The target is a GIY-YIG domain-containing protein from Hyphomicrobium: MGLQGFAPQKNVERIPAVYWPGVSGALHLHWAFSCRELPPFAAGHFNYVFVRSMPDGERTPLFIGETANFIERMQDHEQWRNAICLGMNEVHVNLSADSYWGRRLIESDLLQTHRPPLNRG

The starting binder is a nanobody, numbered sequentially along its chain: QVQLVESGGGLVQAGGSLRLSCAASGSISHILIMGWYRQAPGKQRELVAAIADDGSTYYADSVKGRFTISRDNAKNTVYLQMNSLKPGDTAVYYCNLLIKLDGELYLYWGQGTQVTVSS

Folding the sequences together gives this model.
């Protein structure tokens, strides 16, 4: 069977892995979702990054946060509109922490390295 | 590879009930989220209901109290029980699954099943 017989199915999307470095030297694994096709992470406890991804592959973090309830948080997230205005097209999701304090440690580690514009204040 | 089979749609009178099913088959490590979206002609696709691997659920306001989502992990199947159907529920319904396979994450979409609610 030749590879020419396998075209990518339009009904499936592979989610890219992206590592964001923290000030600790840790590389934090994230999954890069299109902001237009976010899964319903209703009960997920995770860290997230609002990202502007350019065609040349450059990725700019616009906001770094954590949540225990992503869908509720995103429905009225004040920074969502601000991120869209700054060109956000991806949301990167880190699923590795299993506690509130674990998520806060990851959030802090990333914030001290990247200093996104929407986290100022 | 993973394949989705949707079933349960059709024509029903207002006030009636339908049960949608979406079964996933193939080599699957874990299904994190199973959900249903719908799209009416001329409208954007909207999330209807979702259920995570820990059993937690989400429902859109327009369907709360009328629709129930459930999953059968042994069969890798998600169900949407739709009661008290209204003409405004008419749409193509799509299952959507977030699947972990060989250390990677994939979003899978079903082909869609038509639900038509006559007045």
């Amino acid at each position: 069977m030749g590879l020419q017989g396998f075209a990518p199915q339009k009904n499936v999307e592979r989610i890219p892995a992206v590592y964001w470095p923290g000030v600790s030297g840790a590389l934090h694994l994230h999954w890069a979702f299109s902001c237009r096709e976010l899964p319903p992470f209703a009960a997920g406890h995770f860290n997230y990054v609002f990202v502007r991804s350019m065609p040349d592959g450059e990725r700019t973090p616009l906001f770094i946060g954590e949540t225990a309830n992503f869908i509720e948080r995103m429905q009225d997230h004040e920074q969502w509109r601000n991120a869209i205005c700054l060109g956000m097209n991806e949301v990167h999701v880190n699923l590795s922490a299993d506690s509130y304090w674990g998520r806060r440690l990851i959030e802090s580690d990333l914030l001290q390295t990247h200093r996104p514009p929407l986290n100022r204040g | 590879q993973v394949q989705l089979v949707e079933s349960g749609g059709g024509l029903v009178q207002a006030g009636g009930s339908l049960r949608l099913s979406c079964a996933a088959s193939g080599s699957i490590s874990h299904i994190l989220i199973m959900g249903w979206y719908r799209q009416a002609p001329g409208k954007q696709r909207e999330l209807v209901a979702a259920i995570a691997d820990d059993g937690s659920t989400y429902y859109a306001d327009s369907v709360k109290g009328r629709f129930t989502i459930s999953r059968d992990n042994a069969k890798n199947t998600v169900y949407l029980q739709m009661n008290s159907l209204k003409p405004g529920d008419t749409a193509v319904y799509y299952c959507n699954l977030l699947i972990k396979l060989d250390g990677e994450l994939y979003l899978y979409w079903g082909q869609g099943t038509q639900v038509t609610v006559s007045s």

The binder's CDR3 runs alongside the target's N11 to I15, pairing backbone to backbone and reaching W31 and F33 nearby. CDR1, CDR2 and the framework meet a target loop running from E37 to A43, and CDR2 also reaches a helix bearing I71 and Q75. All structures and binding outcomes here are computational predictions, not assay results. Each design is built on the best one so far, the reference, which is initially the starting binder.

We begin with E104F in CDR3, where the glutamate forms a salt bridge with the target's R14. With this swap in place, the binder is predicted to match the reference, so E104 stays. The phenylalanine lies against the target's R14 and W31. Either the salt bridge is worth little, or the ring makes up for it.

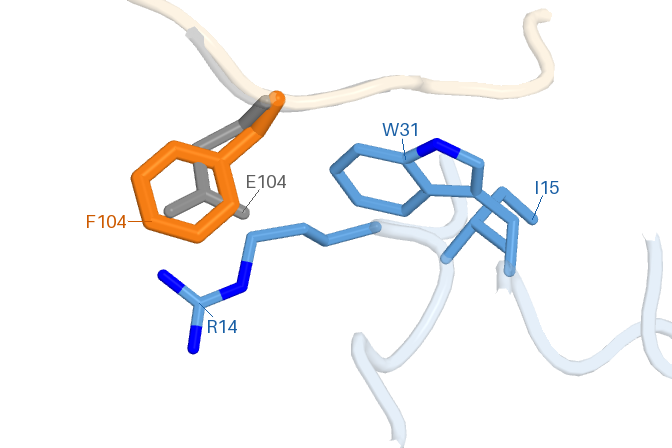
E104F beside the target's R14, I15 and W31, with the old side chain gray, the new one orange and target residues blue. Dashes in these pictures mark polar contacts in a single prediction; the text goes by what most predictions agree on, which may be fewer bonds.

Next come I33Y and Y58L. In CDR1, I33 rests on the target's P40 and F41, while Y58 in CDR2 touches the target's I71 and hydrogen-bonds to Q75. This binder is predicted to underperform the reference. Y33 meets P39 and P40 but misses F41, and L58 touches A42 and I71 but has no hydroxyl to offer Q75. Either loss could be responsible.

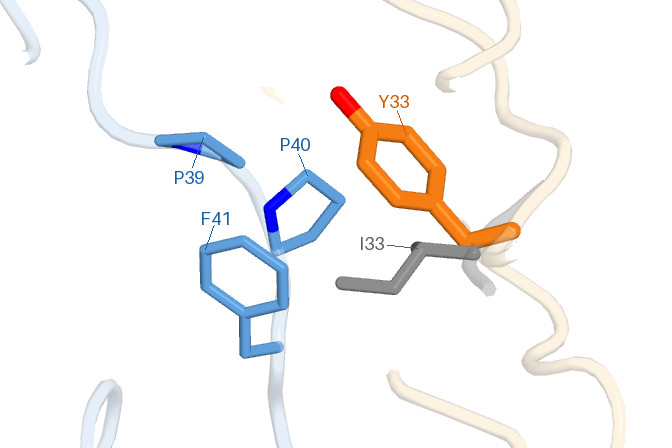
I33Y with the target's P39, P40 and F41.

S56L changes a CDR2 serine next to the target's A43, and L98N changes a CDR3 leucine lying against the target's F33 and F41. Owing to this pair, the modelled complex weakens sharply. No reliable binding arrangement emerges, so there are no new contacts to read. A polar amide is plausibly a poor partner for those aromatic rings, though the larger residue at 56 may also hurt.

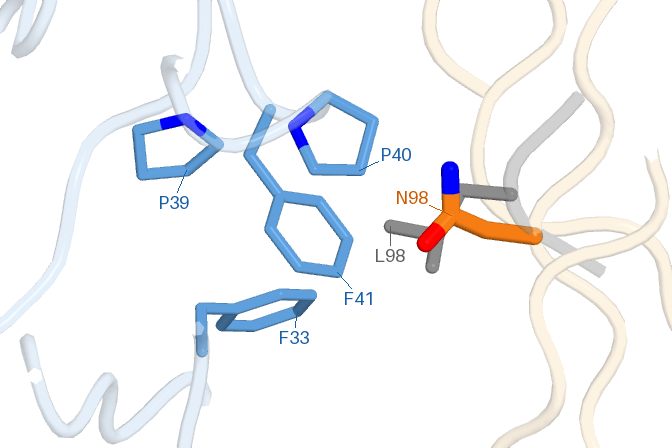
L98N with the target's F33, P39, P40 and F41.

L105R and Y106F both sit in CDR3. L105 pairs its backbone with the target's I15 and leans on I15 and W31, while Y106 lies over the target's V12 and R14. Predicted affinity goes far down. Both replacements keep the same partners, so the contacts alone don't explain it. One possibility is the cost of putting a charge against a hydrophobic surface.

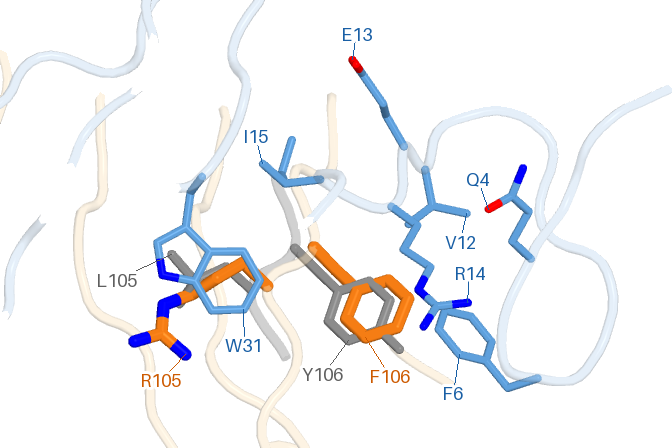
L105R and Y106F with the target's V12 to I15 and W31.

E104Q removes the charge from the binder's salt bridge with the target's R14. If tested, it is expected to come out level with the reference, and it is not kept. Glutamine hydrogen-bonds to R14 instead, which suggests that a negative charge is optional here.

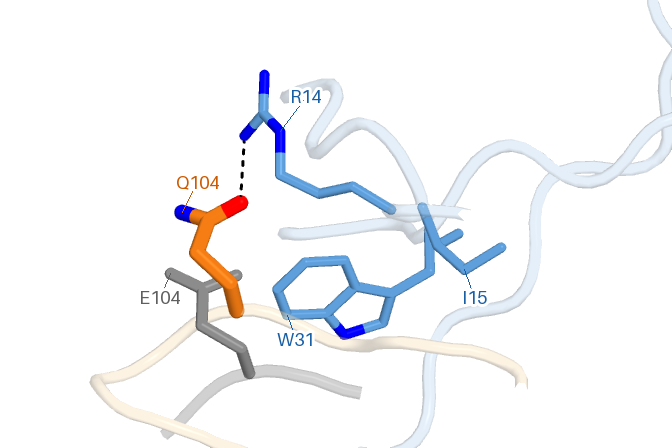
E104Q with the target's R14, I15 and W31.

S56V and L105Y enlarge the serine beside the target's A43 and the leucine on the target's I15 and W31. For predicted binding, the pair is harmful. V56 still touches A43, and Y105 keeps the leucine's contacts while extending to the target's L95. The extra reach brings no net gain, perhaps because a rigid ring fits less comfortably.

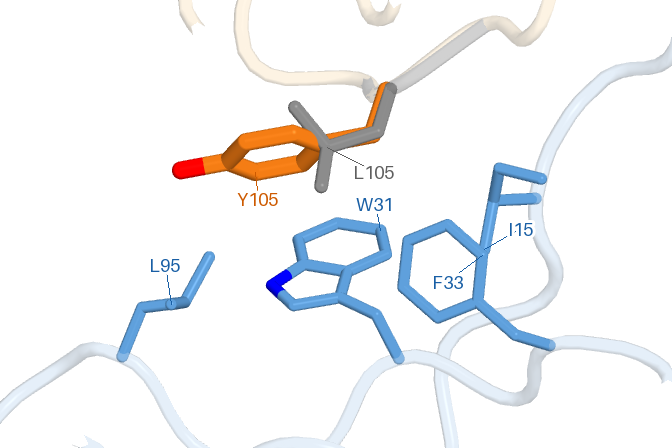
L105Y with the target's I15, W31, F33 and L95.

G103F replaces a CDR3 glycine that grazes the target's W31, and L105W replaces the leucine on W31 and I15. With both in place, the binder is predicted to fall short of the reference. F103 still only skims W31, while W105 adds the target's L95. The bulk may be awkward, or the loop may miss glycine's flexibility.

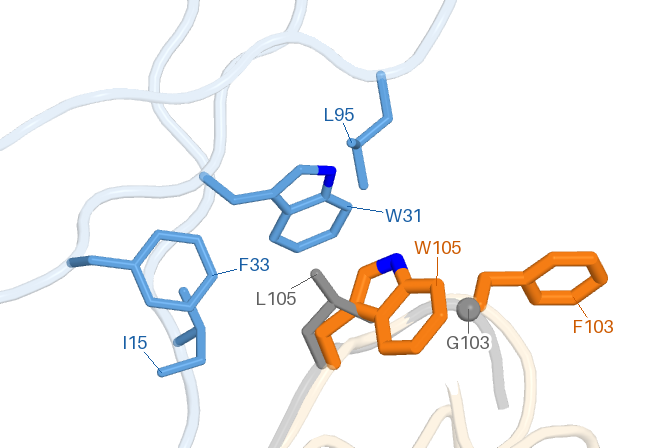
L105W and G103F with the target's I15, W31, F33 and L95.

I33A trims the side chain on the target's P40 and F41, and L98M alters the one on the target's F33 and F41. This binder is predicted to outperform the reference, and takes its place. A33 keeps F41, M98 adds P40, and the binder's framework R45 gains a salt bridge with the target's E37. A smaller residue alongside a flexible one may let the target loop settle better, though neither swap can be credited alone.

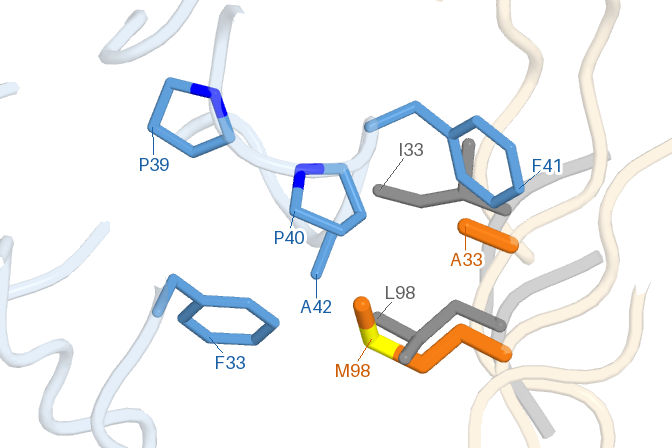
L98M and I33A with the target's F33 and P39 to A42.

Now A33W enlarges the alanine touching the target's F41, while E104V replaces the salt-bridge partner of the target's R14. With these swaps, the modelled complex weakens. W33 meets P39 and P40 instead of F41, as tyrosine did, and the binder's Y58 loses its bond to the target's Q75. V104 still touches R14. Since 104 has tolerated other changes, crowding at 33 is the likelier cause.

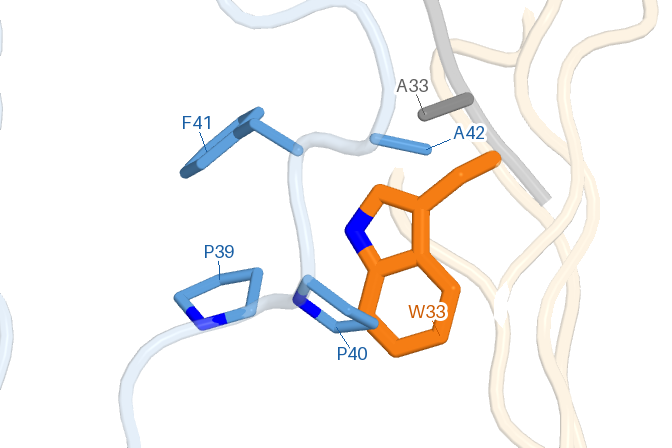
A33W with the target's P39 to A42.

L105R returns, this time with L107F. In the reference, L105 touches the target's I15, W31 and F33, and L107 pairs its backbone with the target's E13 while touching I15 and P40. Predicted affinity drops steeply. R105 loses F33, whereas F107 picks up F33 and P39. Arginine at 105 has now featured in both this large loss and an earlier one, although the new ring may contribute too.

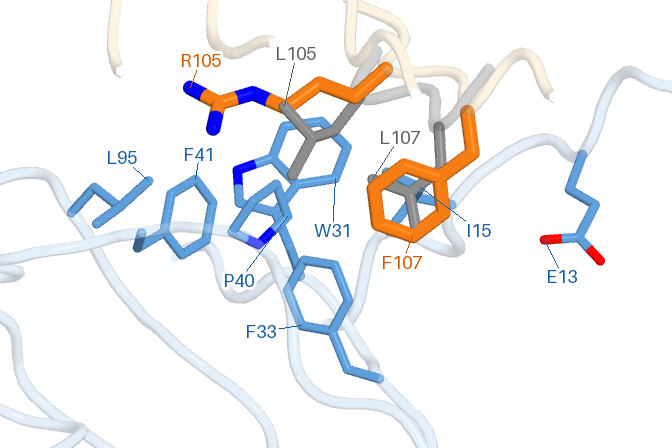
L107F and L105R with the target's E13, I15, W31, F33, P40 and F41.

K100L changes a CDR3 lysine with no lasting target contact, and E104D shortens the acid paired with the target's R14. This design is expected to come out level with the reference, which stands. L100 just brushes the target's W31, and D104 touches R14 without a salt bridge. Once again, that bridge looks dispensable.

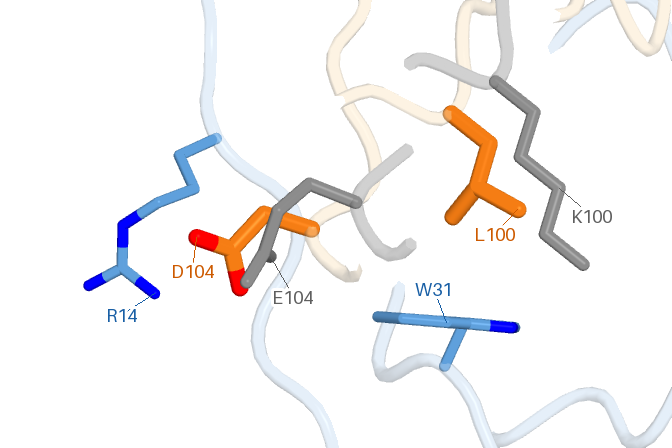
E104D and K100L with the target's R14 and W31.

M34A shrinks a CDR1 residue that makes no regular target contact, and L107R replaces the leucine that pairs with the target's E13 and touches I15 and P40. For predicted binding, the pair is beneficial, and both swaps are carried forward. R107 keeps E13 and I15 and adds hydrogen bonds to the backbone of the target's E37 and L38. Arginine suits such a spot, with a greasy stem and a tip that donates to carbonyls. It probably drives the gain, since A34 only grazes P40, but the swaps are not separated.

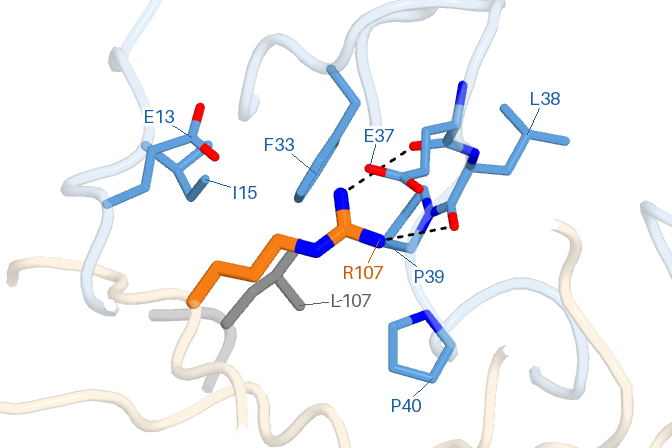
L107R with the target's E13, I15, F33 and E37 to P40.

Y58W enlarges the CDR2 ring, which at this point touches the target's A43 and I71. With it in place, the binder is predicted to outbind the reference, and becomes the new one. W58 spreads over the target's A42, I71, E72 and Q75, and the binder's L47 gains contact with P40 and I71. The broader ring seems to cover the helix better, and this gain belongs to a single swap.

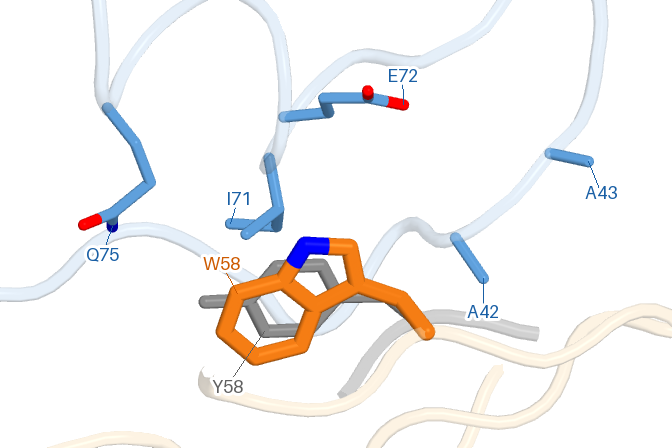
Y58W with the target's A42, A43, I71, E72 and Q75.

G35Y replaces a CDR1 glycine that skims the target's P40, and R107I replaces the arginine bonded to the target's E37 and L38 backbone. This binder is predicted to underperform the reference by a wide margin. I107 cannot make those bonds. Y35 presses against P39 and P40, while the binder's A33 and Y37 lose their hold on the same loop, suggesting that the tyrosine pushes it away.

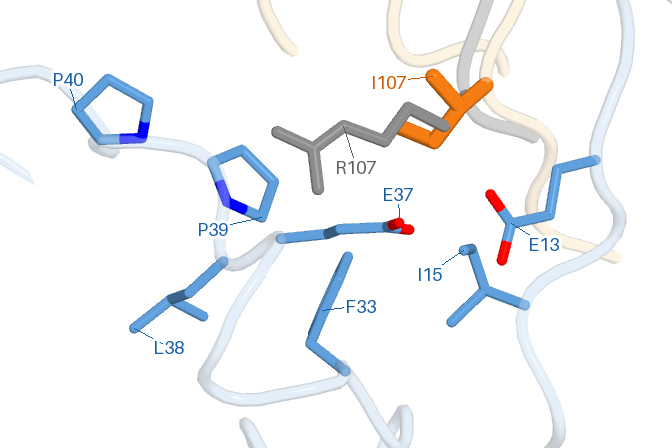
R107I with the target's E13, I15, F33 and E37 to P40.

R107I appears again with L105M, changing the arginine that holds the target loop and the leucine on the target's I15, W31 and F33. Owing to these swaps, the modelled complex weakens greatly. M105 loses F33, and although I107 picks it up, the bonds to E37 and L38 are gone. Losing the arginine is the thread shared with the previous design.

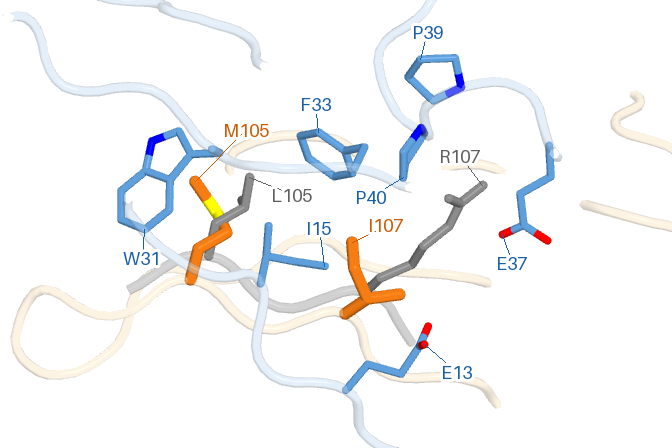
R107I and L105M with the target's E13, I15, W31, F33, E37, P39 and P40.

H30N changes a CDR1 residue with no persistent target contact, while R107F puts a ring in place of the arginine bonded to the target's E37 and L38. Predicted affinity is far lower. N30 stays clear of the interface, which points to 107 as the cause. F107 touches the target's I15, F33 and P40, but hydrophobic contact apparently cannot replace the hydrogen bonds.

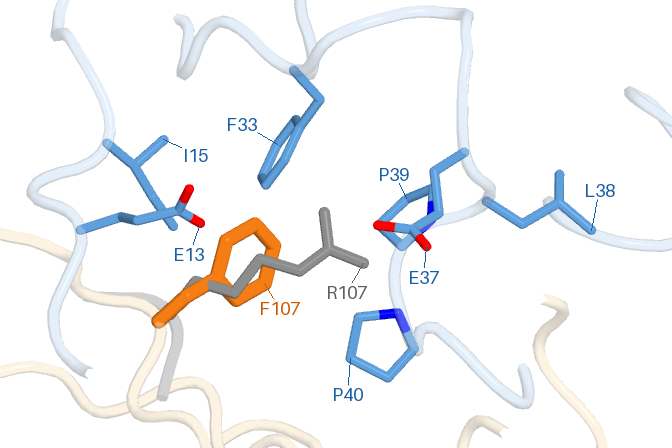
R107F with the target's E13, I15, F33 and E37 to P40.

S56T adds a methyl group to the serine that lightly touches the target's A42 and A43. If tested, it is expected to come out level with the reference, so the serine stays. T56 sits more firmly against A43, but this small contact seems to add little.

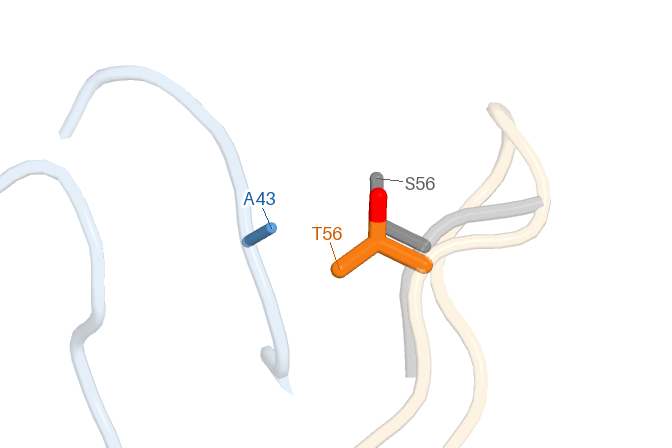
S56T with the target's A43.

The best design overall carries I33A, M34A, Y58W, L98M and L107R. It is predicted to bind far better than the starting nanobody, with a confidently modelled interface: QVQLVESGGGLVQAGGSLRLSCAASGSISHILAAGWYRQAPGKQRELVAAIADDGSTWYADSVKGRFTISRDNAKNTVYLQMNSLKPGDTAVYYCNLMIKLDGELYRYWGQGTQVTVSS

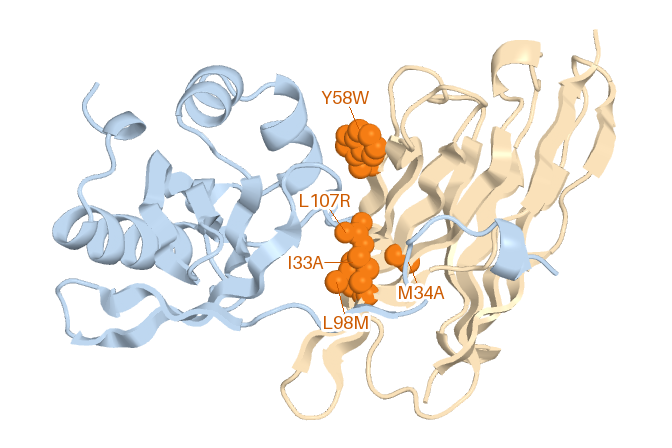
The whole final complex, with the target pale blue, the binder pale orange and side chains that differ from the start as orange spheres.

So what does this target want? The predictions favor a CDR3 whose backbone, at 105, 107 and 109, pairs with the target's I15, E13 and N11. They favor arginine at 107, tying that stretch to the backbone of the target's E37 and L38, and disfavor isoleucine or phenylalanine there. Leucine is the safest choice at 105, against the target's I15, W31 and F33: every design that replaced it did worse, though each carried another swap too.

Around the target's P39, P40 and F41, the predictions favor a flexible hydrophobic residue such as methionine at 98, with small residues at 33 to 35. Large rings at 33 or 35 and a polar amide at 98 appear only in weaker designs. Against the target's helix, they favor the broad ring of tryptophan at 58. The binder's 104 tolerates several kinds of side chain, and 56 accepts serine or threonine, but neither yields a predicted gain.